The surface covered by the starting binder lies near the C-terminal end of a DNA replication complex GINS family protein. A strand with its flanking loops runs beside a short helix, presenting exposed backbone and a mixture of aromatic, aliphatic and charged side chains to a helical minibinder of 70 residues.

Target sequence: MGVIDYKTLREIQQKEVSSPKLSSLEENFYQTTAKFLEDKKCEAFSSNSITKIREYENLQKIIAIIKEKREEKILLMALRNEKINGYLTPEEKVFFENLVKALNDFRNSINQKTETVCESEALKVKVIKDIDAYKGLDGKIYGPFKQDEIVSLPKAEVEWLIKAKLAEMLVIK

Starting binder sequence: SEFERRAERLERMAASGEGSPSTLIRQVMALMRAIRASGDDSEEAEEIMGRLRYLLGKLYLKLEEEAASQ

A model of the two together, with the target as the first chain:
């Protein structure tokens, strides 16, 4: 499939909602859909058109439903220890494998302690002003933080916090 | 500046609970778009953009909390 458009996404949404089984998607589906959504976002906000903004919002809802329905089916497949016959995108295969691992880790942790390993690059910053809890760029919840508190945050969060004068970089001497 | 004034107003509206989170989110996004369209890349403009991003993050969290409460 080379073309993602509003009609195609509607058709995929309908298939995913109406069937308990995963439908076949192109290998690059998520990349192509993300590009299409970003293009529509730029179109909507550069035009300052209420109609274009509402179209963008509707498109977001359609894509969210597709993701949600496929996520539900993949979760059930992981719970049931099912084998998947190539209907998953590469991103979904990684997700499925991570789900199976997480389920096994959880089941093991009921009988034993488990230890979480750090994932992304983190930077230490000093908070300049009290920061209320908020949803970050990655969808995770950060805060609350008190003024003068030293916190470790992902690089992407640190960059905008410093620009907003909410935090300053902590230099190790 | 005009952008600073608008940002402060949105921050006050969010703090007071005036308006719905979804309405405020749209207004915050509109202001961010206006700042980008202006081409202003000054330190002041970047600071205002950061403050609006922070506000947006708080509003999204509030919206999720309201959705969870049905």

All structures described here are computed rather than measured, and any stated effect on binding is likewise a prediction.

Helix 3 of the binder supplies nearly all the initial contacts. Its Y54 lies against the target's I131, Y134, W160 and L166 and hydrogen-bonds to the backbone of D132. The binder's G57 pairs backbone to backbone with K135, while its K58 and E64 form salt bridges with D132 and K135 respectively. Each step makes replacements in the template, the best design so far, and is ranked against it.

The first step replaces R with F at position 33 and Y with P at position 60, and the variant ranks far worse. In the template, R33 on helix 2 touches the target's F45, and Y60 on helix 3 rests against K135. The variant cannot be placed reliably on the target. Proline lacks the amide hydrogen that a helix needs and may distort helix 3, although the two replacements cannot be judged separately.

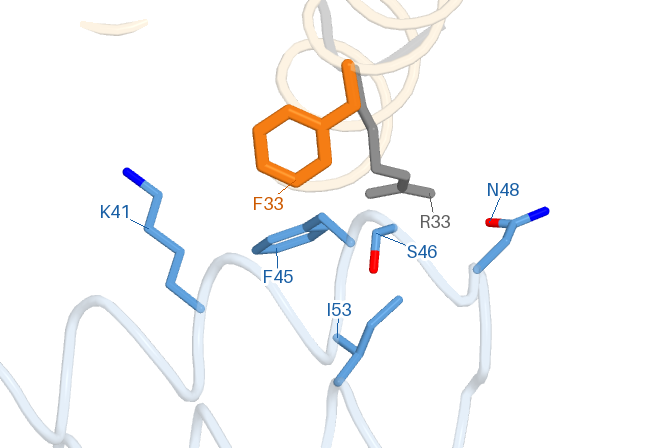
R to F at position 33, overlaid on the template's pose near the target's F45, S46 and I53, with the old side chain gray, the new one orange and target residues blue. Here and below, any dashes link polar atoms that lie close in one sampled model; the discussion ignores those that don't recur across predictions.

Changing L to Y at position 61 leaves the ranking about the same, and the template stays. The pose shifts, but tyrosine meets the same target residues as leucine: A133, Y134 and I141. This helix 3 site appears to accept a ring without rewarding it.

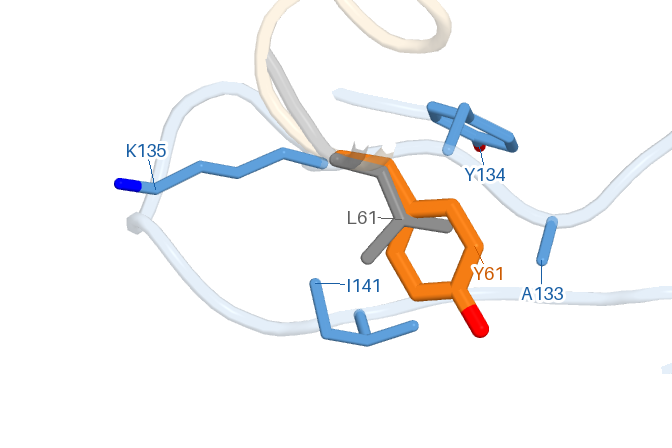
L to Y at position 61 beside the target's A133, Y134, K135 and I141, with the old binder overlaid on the new pose.

With Q to M at position 27 and L to F at position 63, the design ranks much as before, and neither replacement is kept. These residues, on helices 2 and 3, have no consistent contact with the target before or after, so the added hydrophobic surface has no evident partner.

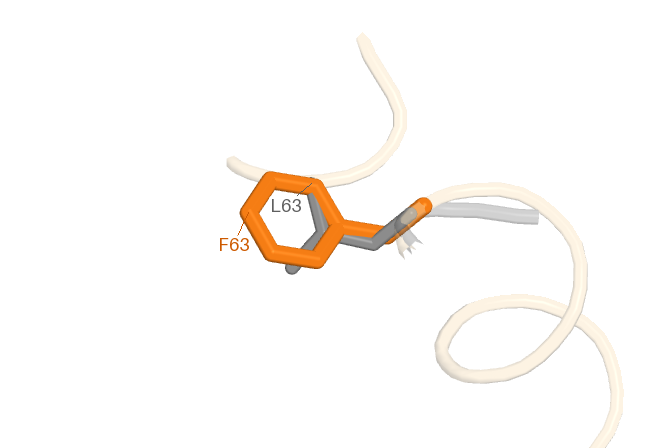
L to F at position 63, with no target residue near enough to be drawn.

The next step combines E to R at position 11, T to S at position 23 and G to A at position 50. It ranks about level with the template, which is retained. Positions 11 and 23 make no lasting target contact in either form. On helix 3, G50 only grazes the target's W160 and A164, whereas alanine settles against both and against K163. The pose adjusts and the binder's R51 reaches A164. A methyl group fits here, but the extra contact brings no net predicted gain.

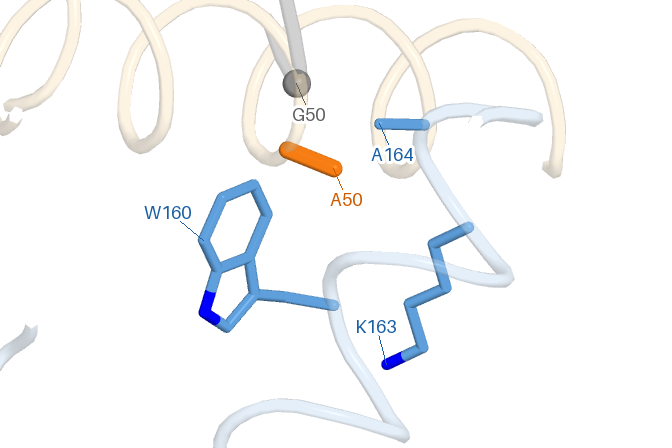
G to A at position 50, facing the target's W160, K163 and A164.

Replacing S with A at position 22 makes no real difference to the ranking and is not carried forward. The pose moves, yet neither side chain engages the target from this spot on helix 2.

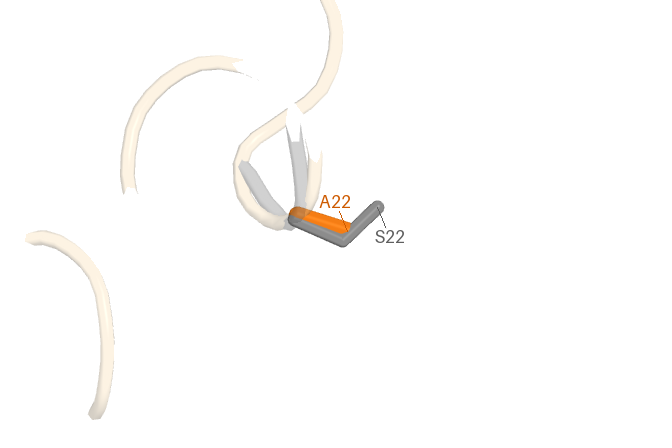
S to A at position 22, with the old binder overlaid on the new pose and no target residue within drawing range.

R to F at position 33, paired now with E to F at position 46, ranks worse. The template's R33 meets the target's F45, and its E46, on helix 3, lies against K163. No dependable pose emerges for the variant. Removing an acid beside a lysine may be costly. Phenylalanine at 33 is also suspect, having appeared in both this step and the first, but never alone.

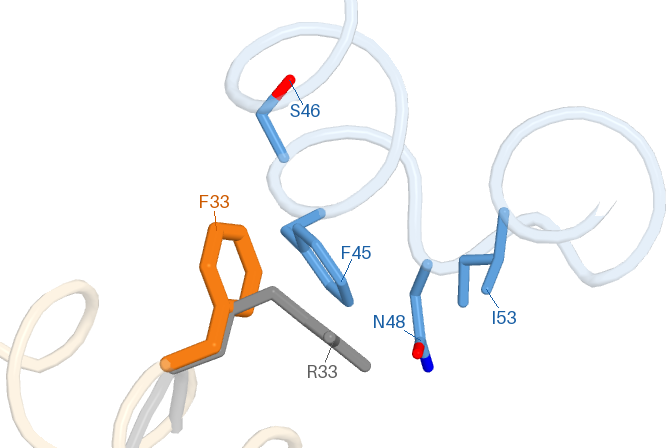
R to F at position 33, overlaid on the template's pose near the target's F45, S46, N48 and I53.

A variant carrying Y to E at position 54 and Y to V at position 60 ranks far worse. Y54 had filled the hollow formed by the target's I131, Y134, W160 and L166, and Y60 had covered K135; now the binder's placement is uncertain. A carboxylate is a poor substitute for a ring in such nonpolar surroundings, which is a likely cause, though valine's weak helix-forming tendency may contribute.

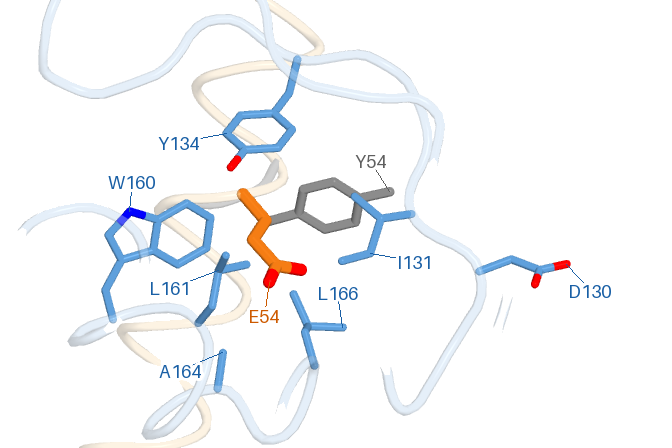
Y to E at position 54, overlaid on the template's pose among the target's I131, Y134, W160 and L166.

On its own, G to E at position 50 ranks far worse. Glycine sits just at contact distance from the target's W160 and A164, and with glutamate the complex has no well-defined arrangement. A gap that admits alanine is probably too tight for a longer, charged side chain.

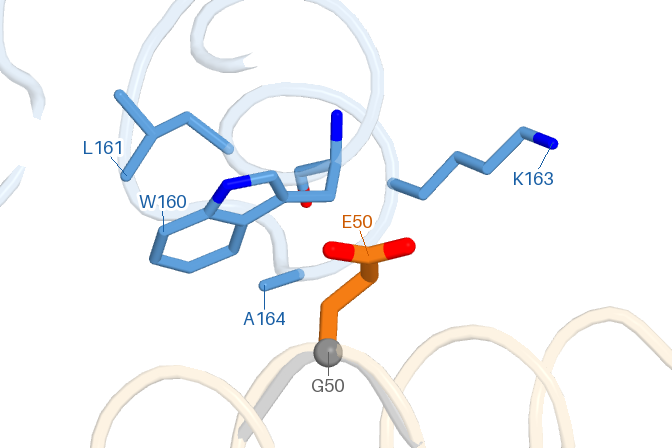
G to E at position 50, overlaid on the template's pose beside the target's W160, K163 and A164.

The following step makes three replacements on helix 3: E to V at position 47, G to F at position 50 and R to W at position 53. Together they rank far worse, with no convincing pose. In the template, E47 rests on the target's A164 and K165, and R53 on L137 and W160. Crowding at position 50 could suffice to explain the result, so little is learned about the other two sites.

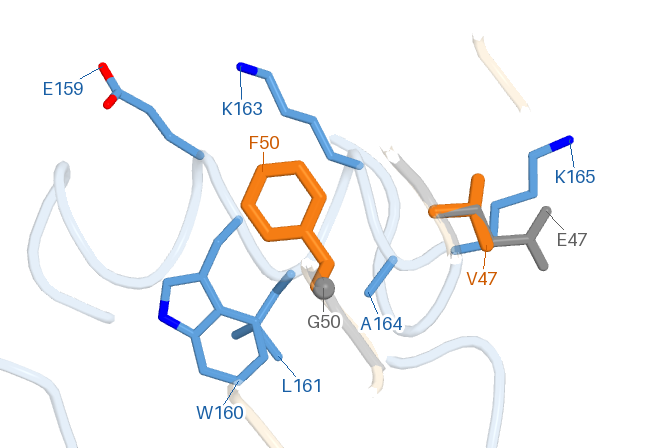
E to V at position 47 and G to F at position 50, overlaid on the template's pose near the target's W160, A164 and K165.

G to Y at position 50, with nothing else altered, ranks far worse. Where glycine lightly brushed the target's W160 and A164, tyrosine leaves the binder without a reliable seat. Since a neutral ring fares as badly as glutamate, size is the likelier obstacle than charge.

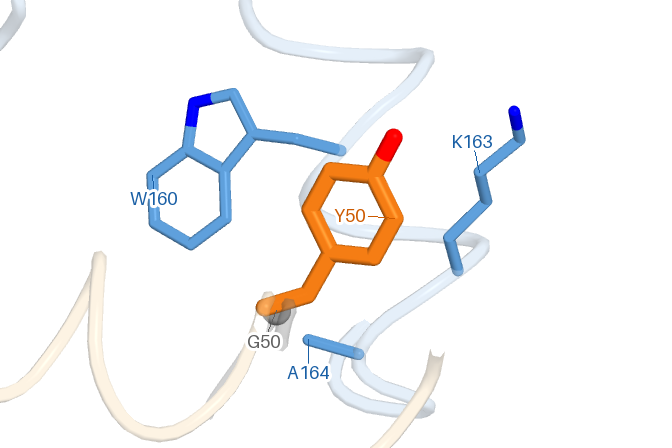
G to Y at position 50, next to the target's W160, K163 and A164.

With R to M at position 26 and Y to M at position 60, the design ranks far better and becomes the template. R26 had no stable partner, but M26 lies against the target's F95. Position 60 trades K135 for the nonpolar L79 and L137. The pose shifts, and more of helix 2 meets the target's helices: the binder's S22 contacts E72, I25 contacts L75, and M29 contacts L103. Flexible, uncharged methionines plausibly let the binder settle onto this second, hydrophobic patch, although the credit cannot be divided between them.

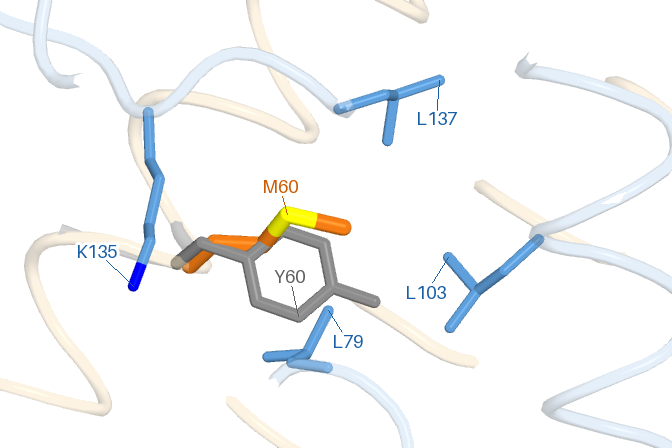
Y to M at position 60 near the target's L79, L103, K135 and L137, with the old binder overlaid on the new pose.

Next come M to E at position 29, E to R at position 46 and Q to L at position 70, which rank far worse and give no trustworthy pose. The template's M29 nestles among the target's L99, L103 and F106, and its E46 forms a salt bridge with K163. Q70, at the binder's tail, only skims V17, S19 and K69. Burying an acid and setting arginine against lysine are both unfavorable, and either could account for the result.

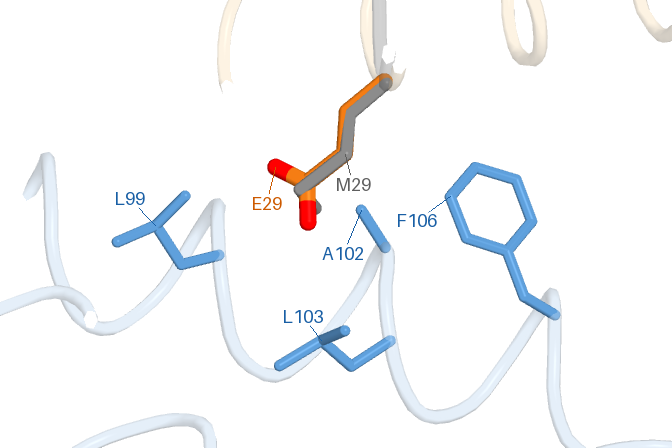
M to E at position 29, overlaid on the template's pose among the target's L99, A102, L103 and F106.

M to L at position 29 ranks better, and the template takes it up. Leucine keeps the contact with the target's L103 but gives up L99 and F106, while the binder's M60 and L61 gain contact with K135. The local contacts do not explain the improvement; leucine may let the binder sit slightly better against the strand.

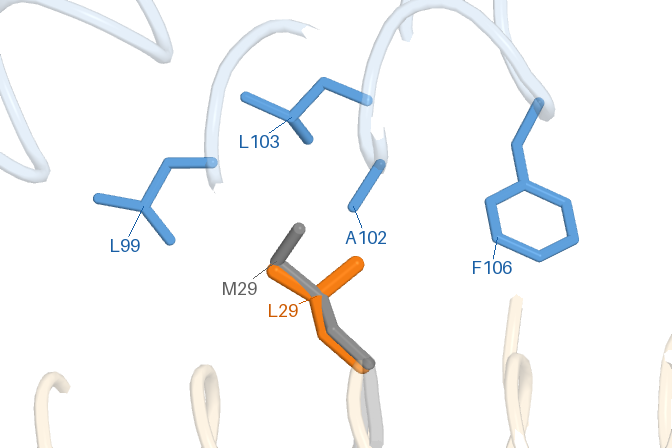
M to L at position 29, facing the target's L99, A102, L103 and F106.

A step with S to A at position 22 and R to M at position 36 ranks worse and is discarded. Alanine preserves serine's contact with the target's E72. On helix 2, R36 had hydrogen-bonded to the backbone of D105 and leaned on F106; methionine touches both but cannot make that bond. The binder's M60 also loses L137. Either loss might matter, and alanine is not cleared by its earlier neutral result, obtained when position 22 was off the interface.

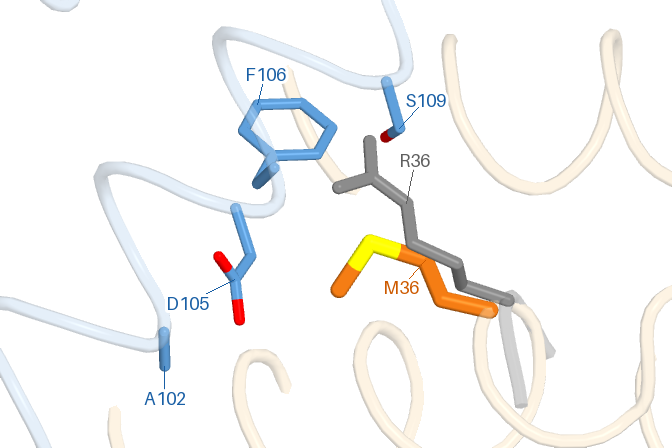
R to M at position 36, beside the target's A102, D105, F106 and S109.

Combining L to M at position 29, R to M at position 36 and R to Y at position 53 yields a design that ranks better and becomes the template. M29 regains the target's L99 and F106, and M36 again exchanges a hydrogen bond for packing on D105 and F106. Y53 keeps arginine's contacts with L137 and W160, and adds hydrogen bonds to E157 and the backbone of L137. Elsewhere, the binder's M26 gains L99, M49 gains W160 and R51 gains A164, while packing of E46 on K163, packing of Y54 on W160 and a salt bridge from E47 to K165 are lost. Tyrosine is an attractive explanation, since neither methionine was favored in its earlier setting, but no variant isolates it.

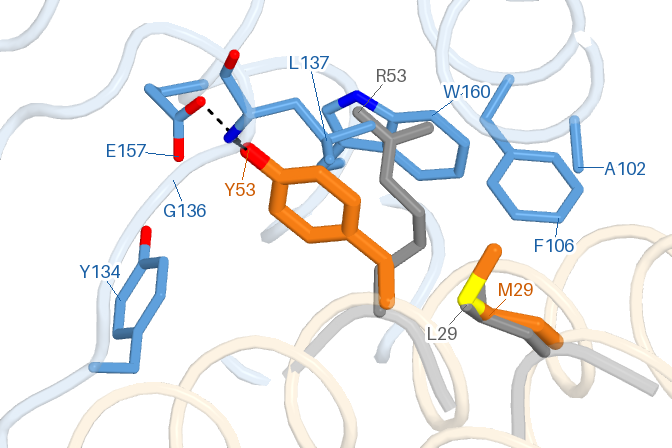
R to Y at position 53 and L to M at position 29, with the target's F106, L137, E157 and W160 among the residues drawn.

This design is the best overall, ranking far better than the start and having a confidently predicted interface. It differs from the start by methionines at positions 26, 36 and 60 and tyrosine at position 53.

Final binder sequence: SEFERRAERLERMAASGEGSPSTLIMQVMALMRAIMASGDDSEEAEEIMGRLYYLLGKLMLKLEEEAASQ

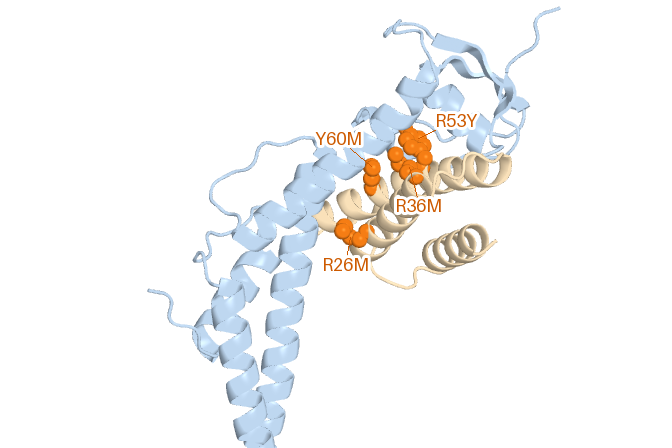
The whole final complex, with the target pale blue, the binder pale orange and side chains that differ from the start shown as orange spheres.

The predictions favor a binder that covers both the target's strand and its neighboring hydrophobic helices. On helix 3, they favor tyrosine at 54 against I131, Y134 and L166, and tyrosine at 53, where a ring can meet W160 while its hydroxyl finds polar partners. G57 keeps its backbone bond to K135, methionine at 60 reaches L79, and position 61 accepts leucine or tyrosine. Complementary charges border this core, with the binder's E43, E46, K58 and E64 pairing with the target's K165, K163, D132, and R80 and K135, respectively. On helix 2, the favored side chains are nonpolar: isoleucine at 25 against L75, methionine at 26 against F95 and L99, and leucine or methionine at 29 against L103. Methionine at 36 is supported only in combination.

The clearest thing to avoid is anything larger than alanine at position 50. On the less direct evidence of combined replacements, the predictions also disfavor acids at 29 and 54, phenylalanine at 33, loss of the acid at 46, and proline within helix 3.